The target was a putative anti-sigma-factor antagonist from Megalodesulfovibrio gigas: MVTHRLVMTENIVAATVSALRQAAEQAMDSGATRLQLDLARVQDLDSVGLSVLIGISMSLQRAGGALELYNVRDEVFDIIHSMRLDKHFQVHRFPTERDATSS

The starting design was a 75-residue minibinder: SIIEKELEKEMEEYHKKLNKIMKKGSYKISELKEIEKDVKEIIKLLKQLGGSKENINLLYQYIYVLEWIEDLIND

The two are predicted to dock like this:
Amino acid sequence: MVTHRLVMTENIVAATVSALRQAAEQAMDSGATRLQLDLARVQDLDSVGLSVLIGISMSLQRAGGALELYNVRDEVFDIIHSMRLDKHFQVHRFPTERDATSS
Amino acid sequence: SIIEKELEKEMEEYHKKLNKIMKKGSYKISELKEIEKDVKEIIKLLKQLGGSKENINLLYQYIYVLEWIEDLIND
């Protein structure tokens, strides 16, 4: 089990998703079976971005691993949840009120 | 080719439509089926033209998303 973690600095949309696709492919080529994406800075997800995430998730599942999404903001989570893709991605929502106040 | 570039413009319009549907969370089965039909026709044309695998793969990903949503409506 090889885990690779990526911090996303751009939205997951058609204009910007090629960097994610390339990074994920490089990680899988290097033997990663589990990919953790930090989405704290991601505010938008479009159909192309979603399709790329689905493709990555399926590739990782074939290798016995998973795609995991962390710090998923409400706007992005709403899209994933309404499409019931939270069963395909292990989704961890952005810690909000509880994390901000429990210091 | 010129024809593939025209199809890419059409793909972008379906991309926009699908994005609006995804973000609204409100789905009409007739609209989804119409988009799916049109996207499948584009796939057929691209295969006949020897179009890029990248474009064809994107269109199959649109189909997957459309069928996912259609299954949600039918439940």

The site was a largely helical patch of the target, running from Leu45 to Met58 and from Ile79 to His88, with many greasy side chains. The binder met it with its first and third helices and a loop residue, Tyr27. Nothing was measured in a lab: every structure was computed, and every effect was judged from a model's confidence in the interface.

The first mutant carried Leu58Arg, in the binder's third helix, where leucine had rested against the target's Val48. With this edit, the predicted hold on the target tightened, and the mutant became the best design so far. Arginine lay against the same valine, so the contacts alone did not explain the gain.

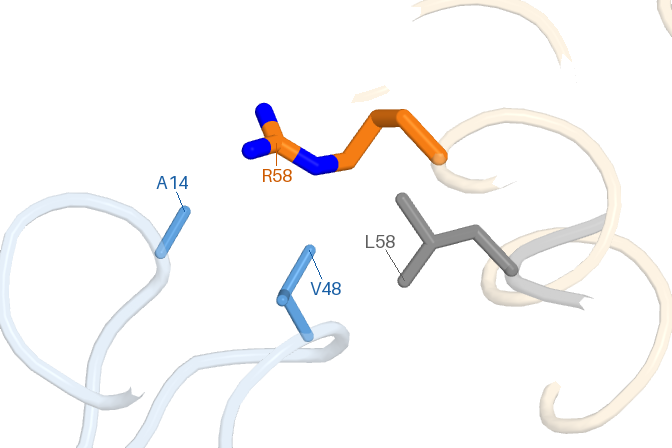
Leu58Arg beside the target's Ala14 and Val48, with the old side chain in gray, the new one in orange and target residues in blue. The close-ups each come from a single predicted structure, whose polar contacts are dashed; some don't hold up in repeat predictions, and the text doesn't count them.

Ile69Trp, in the same helix, replaced a side chain that touched the target's Met83. The model expected binding to fall sharply, and Ile69 stayed. No reliable pose emerged, perhaps because the double ring needed more room than this spot offered.

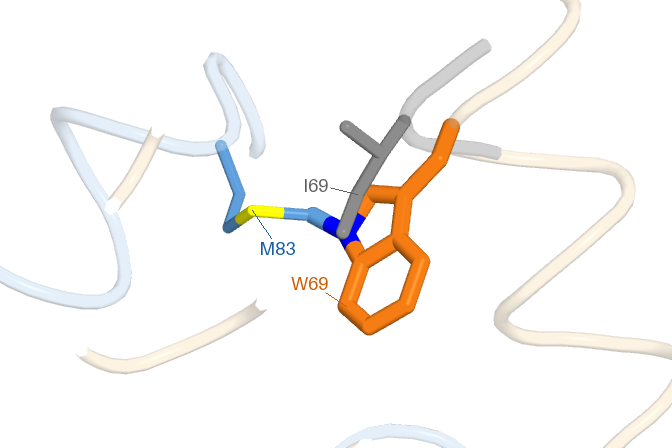
Ile69Trp with the target's Met83.

Arg58Gln revisited the binder residue lying against the target's Val48. With glutamine swapped in, the design ended up a far weaker predicted binder, with no convincing placement. Arginine's length or charge may have mattered, and it was kept.

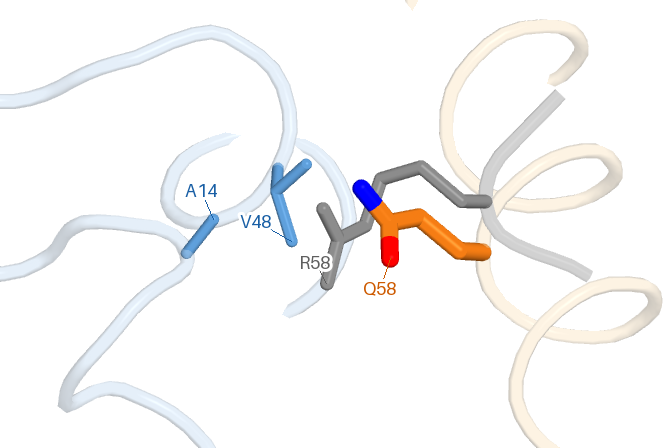
Arg58Gln with the target's Ala14 and Val48.

Ile69His again changed the binder's contact with the target's Met83. The modelled grip loosened greatly, and the pose became uncertain. Both histidine and tryptophan had put a flat ring here, suggesting that the space suited a compact aliphatic group like isoleucine.

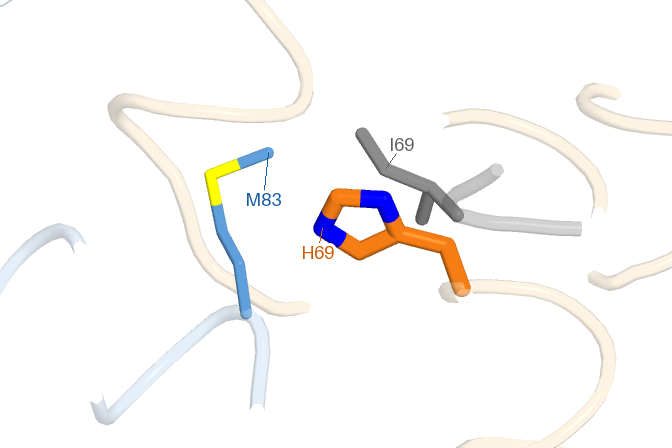
Ile69His with the target's Met83.

Gln61Asn shortened a third-helix residue that sat against the target's Ser51. Binding was expected to drop steeply, and the edit was discarded. The model could not settle the complex; possibly asparagine gave up packing surface while holding a polar amide close to the interface.

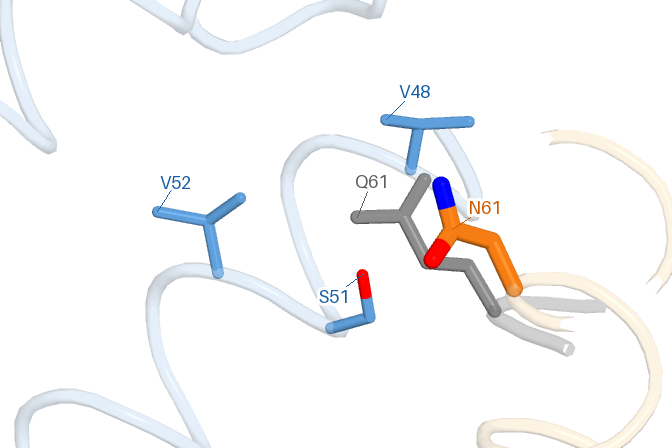
Gln61Asn with the target's Val48, Ser51 and Val52.

Leu72Tyr altered a binder residue that nestled against the target's Met83 and Arg84, with a backbone hydrogen bond to the latter. The swap made for a weaker predicted binder, so leucine remained. There was no trustworthy pose, but a longer, stiffer side chain plausibly fitted this corner less well.

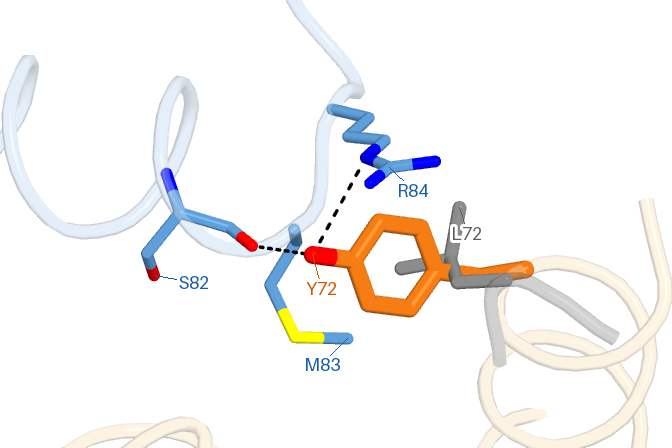
Leu72Tyr with the target's Ser82, Met83 and Arg84.

Glu13Lys reversed a charge in the binder's first helix, at a position with no lasting target contact. The predicted hold was essentially unchanged, and the edit was not kept. Lysine also stayed clear of the target, which probably explained the indifference, although the binder's Met22 lost touch with the target's Met83.

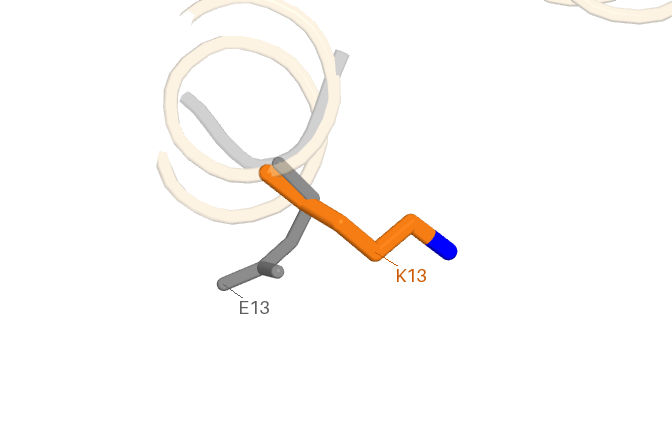
Glu13Lys, with no target residue near enough to draw.

Glu10Lys made the same reversal a turn earlier, where the glutamate likewise had no steady partner on the target. The model expected binding to fall a long way, and Glu10 was retained. It found no dependable pose, and the contacts offered no explanation. An effect on the binder's own fold was one possibility.

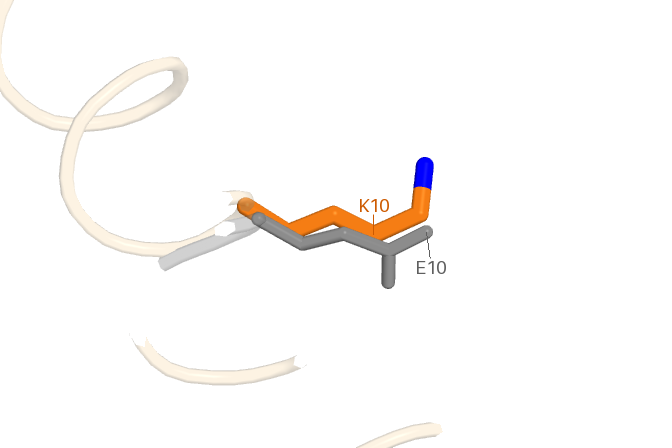
Glu10Lys laid onto the earlier pose, with no target residue near enough to draw.

Trp68Thr replaced a third-helix ring that lay against the target's Ile54, Leu85 and His88 and hydrogen-bonded to the backbone of Met83. Threonine left the design a much weaker predicted binder, without a credible pose, and was dropped. So small a side chain probably could neither cover that surface nor reach the backbone.

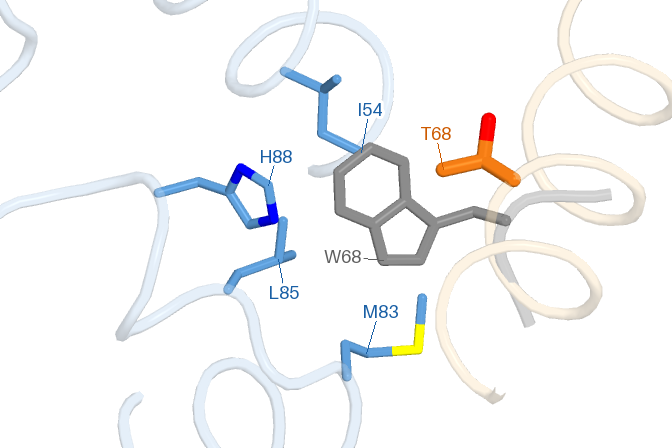
Trp68Thr laid onto the earlier pose, with the target's Ile54, Met83, Leu85 and His88.

Tyr27Met changed the binder's loop, where tyrosine only grazed the target's Ser82 and Met83. The computed hold loosened dramatically, and tyrosine stayed. The placement became unreliable, more than such light contacts could account for; the tyrosine may have helped to shape the loop.

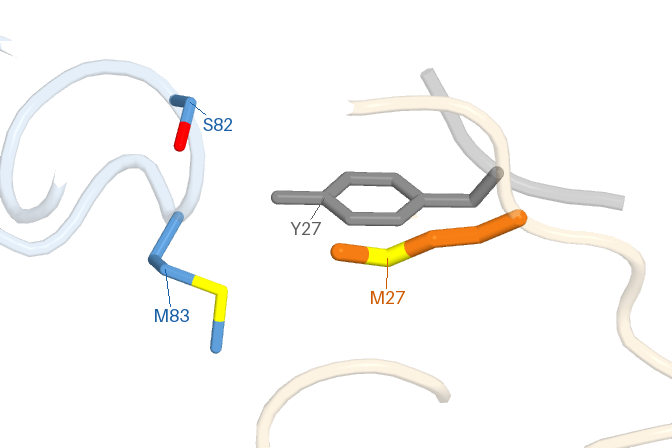
Tyr27Met with the target's Ser82 and Met83.

Gln61Ile put a branched hydrocarbon where the binder's glutamine met the target's Ser51. The model expected binding to rise sharply, and this became the best design so far. The pose shifted, and isoleucine settled against the target's Gly55. Glycine leaves an open patch on a helix, which a nonpolar group could likely cover better than glutamine or asparagine.

In the new pose, the binder's His15, Ile21 and Met22 gained packing against the target's Ser47, Met83 and Leu45, respectively. The binder's Lys23 lost its salt bridge to the target's Asp44 and its contact with Ile79, and the binder's Arg58 left Val48. The gain may therefore have come from the whole rearrangement.

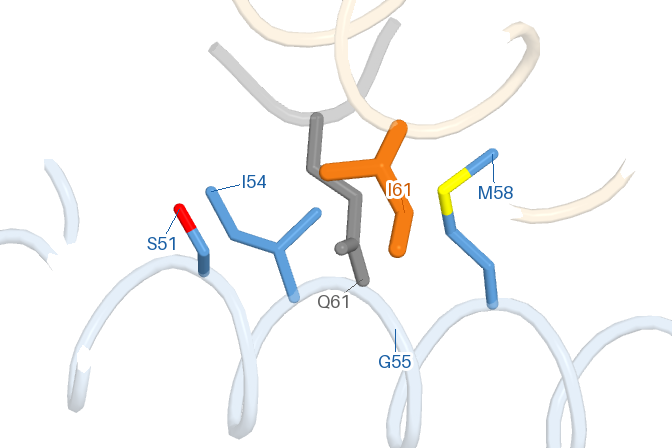
Gln61Ile, with the old binder laid onto the new pose, beside the target's Ser51, Ile54, Gly55 and Met58.

Tyr64Asp replaced a third-helix ring that lay across the target's Ile54, Met58 and His88 and hydrogen-bonded to that histidine. With aspartate in, the design came out a far weaker predicted binder and was set aside. No firm pose remained, presumably because a short, charged group made a poor cover for greasy residues.

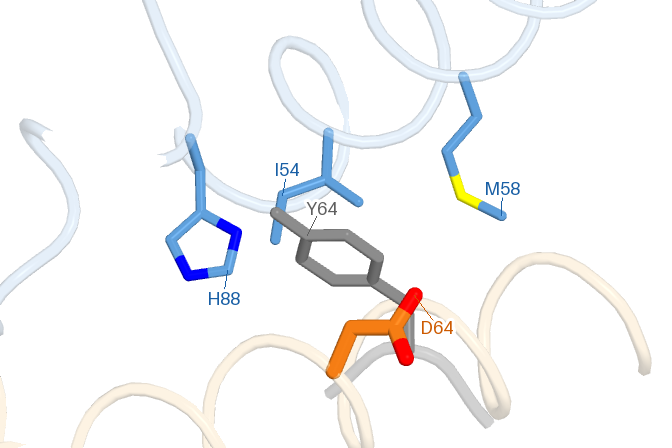
Tyr64Asp laid onto the earlier pose, with the target's Ile54, Met58 and His88.

Tyr27Phe removed just the hydroxyl from the binder's loop tyrosine, which now rested on the target's Met83. The modelled hold loosened severely, the pose was uncertain, and tyrosine was kept. Methionine had also lacked that hydroxyl, so the group seemed important, though the contacts at this stage did not show why.

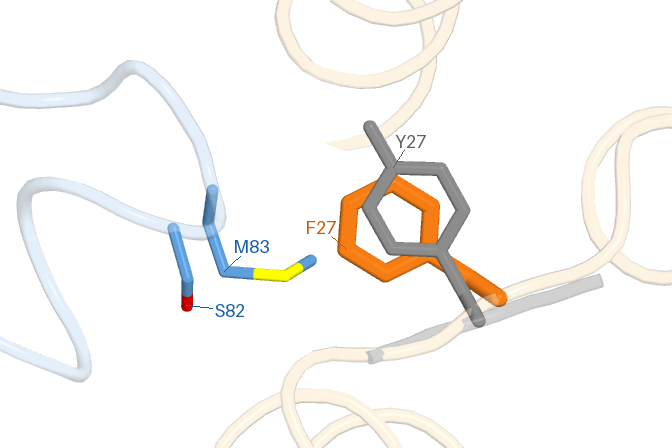
Tyr27Phe laid onto the earlier pose, with the target's Ser82 and Met83.

Tyr64Trp enlarged the binder ring that covered the target's Ile54 and Met58 and hydrogen-bonded to His88. The model expected binding to rise, making this the best design so far. Tryptophan lost the hydrogen bond but kept the packing and reached the target's Leu85, while the binder's Ile61 picked up Ile54. Taken with the aspartate result, this suggested that broad nonpolar coverage mattered more here than the polar link.

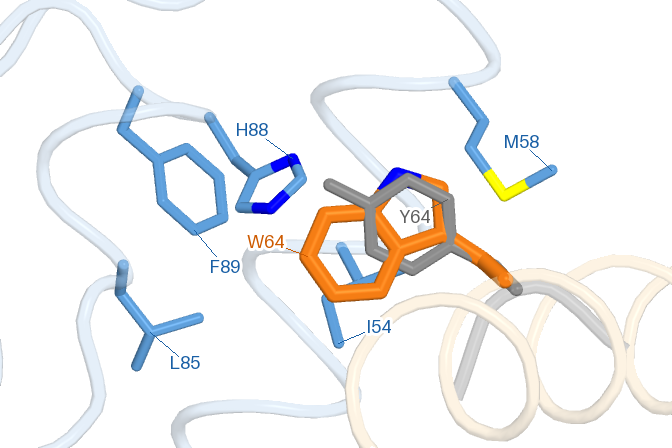
Tyr64Trp with the target's Ile54, Met58, Leu85, His88 and Phe89.

Tyr60Phe took the hydroxyl off a third-helix residue that leaned on the target's Met58. The mutant was predicted to bind much like the best design so far, and was not adopted. Phenylalanine only brushed the methionine, so neither the hydroxyl nor a snug contact appeared essential here.

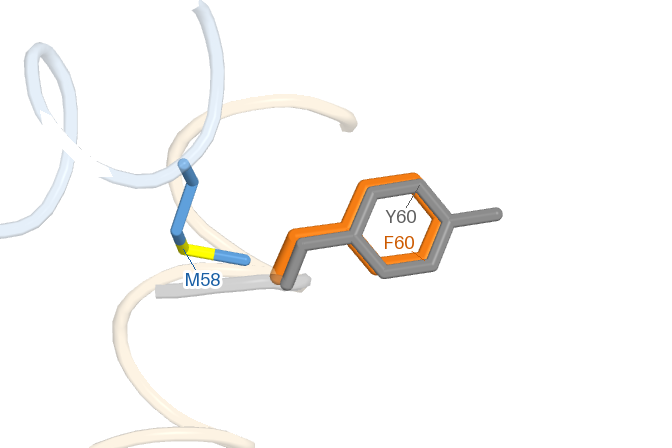
Tyr60Phe with the target's Met58.

Trp68Asn replaced the binder ring that now sat against the target's Leu50, Met83 and Leu85, still hydrogen-bonded to the Met83 backbone. The predicted hold became far looser, with no persuasive pose, and tryptophan stayed. Asparagine, like threonine, can donate a hydrogen bond, so what both lacked was probably the ring's bulk and reach.

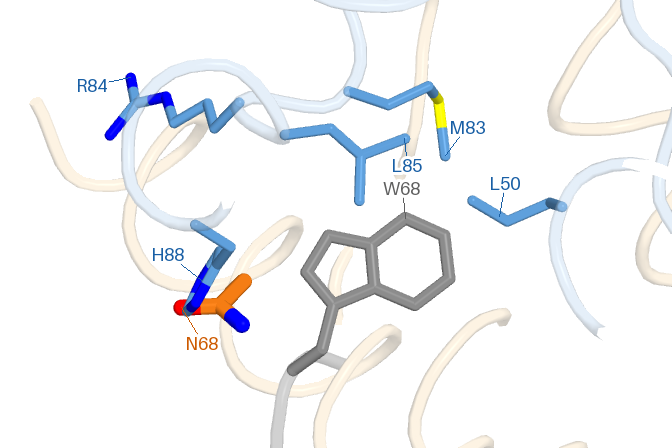
Trp68Asn laid onto the earlier pose, with the target's Leu50, Met83, Arg84, Leu85 and His88.

The best design overall combined Leu58Arg, Gln61Ile and Tyr64Trp. It had a confidently modelled interface and was predicted to bind far better than the start: SIIEKELEKEMEEYHKKLNKIMKKGSYKISELKEIEKDVKEIIKLLKQLGGSKENINRLYIYIWVLEWIEDLIND

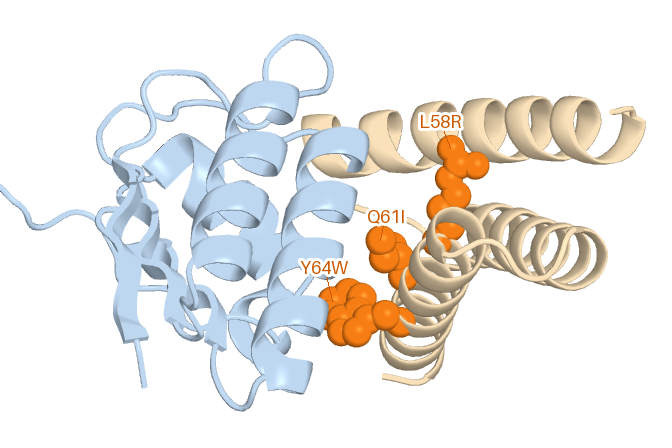
The final complex, with the target in pale blue, the binder in pale orange and the side chains that differ from the start as orange spheres.

What the predictions favored against this target was a nonpolar face on the binder's third helix. Ile61 supplied a branched hydrocarbon over the target's Ile54 and Gly55. Trp64 spread a broad ring across Ile54, Met58, Leu85 and His88, and Trp68 covered Leu50, Met83 and Leu85 while hydrogen-bonding to the target's backbone.

Around that core, the models preferred the binder's Ile69, Leu72 and Tyr27 to the replacements tried, while position 60 accepted tyrosine or phenylalanine. Arginine was favored at 58, though only tested before the pose shifted, and it ended without a steady target contact. Other contacts were never varied: the binder's His15 and Asn19 hydrogen-bonded to the target's Ser47, Met22 lay among Leu45, Leu50 and Ile79, and Asp75 formed a salt bridge with Arg84.

The predictions argued against small polar or charged residues at binder positions 61, 64 and 68, against rings at 69 and 72, and against losing the hydroxyl at 27. They also disfavored lysine at 10, a reminder that a residue away from the interface was not necessarily free to change.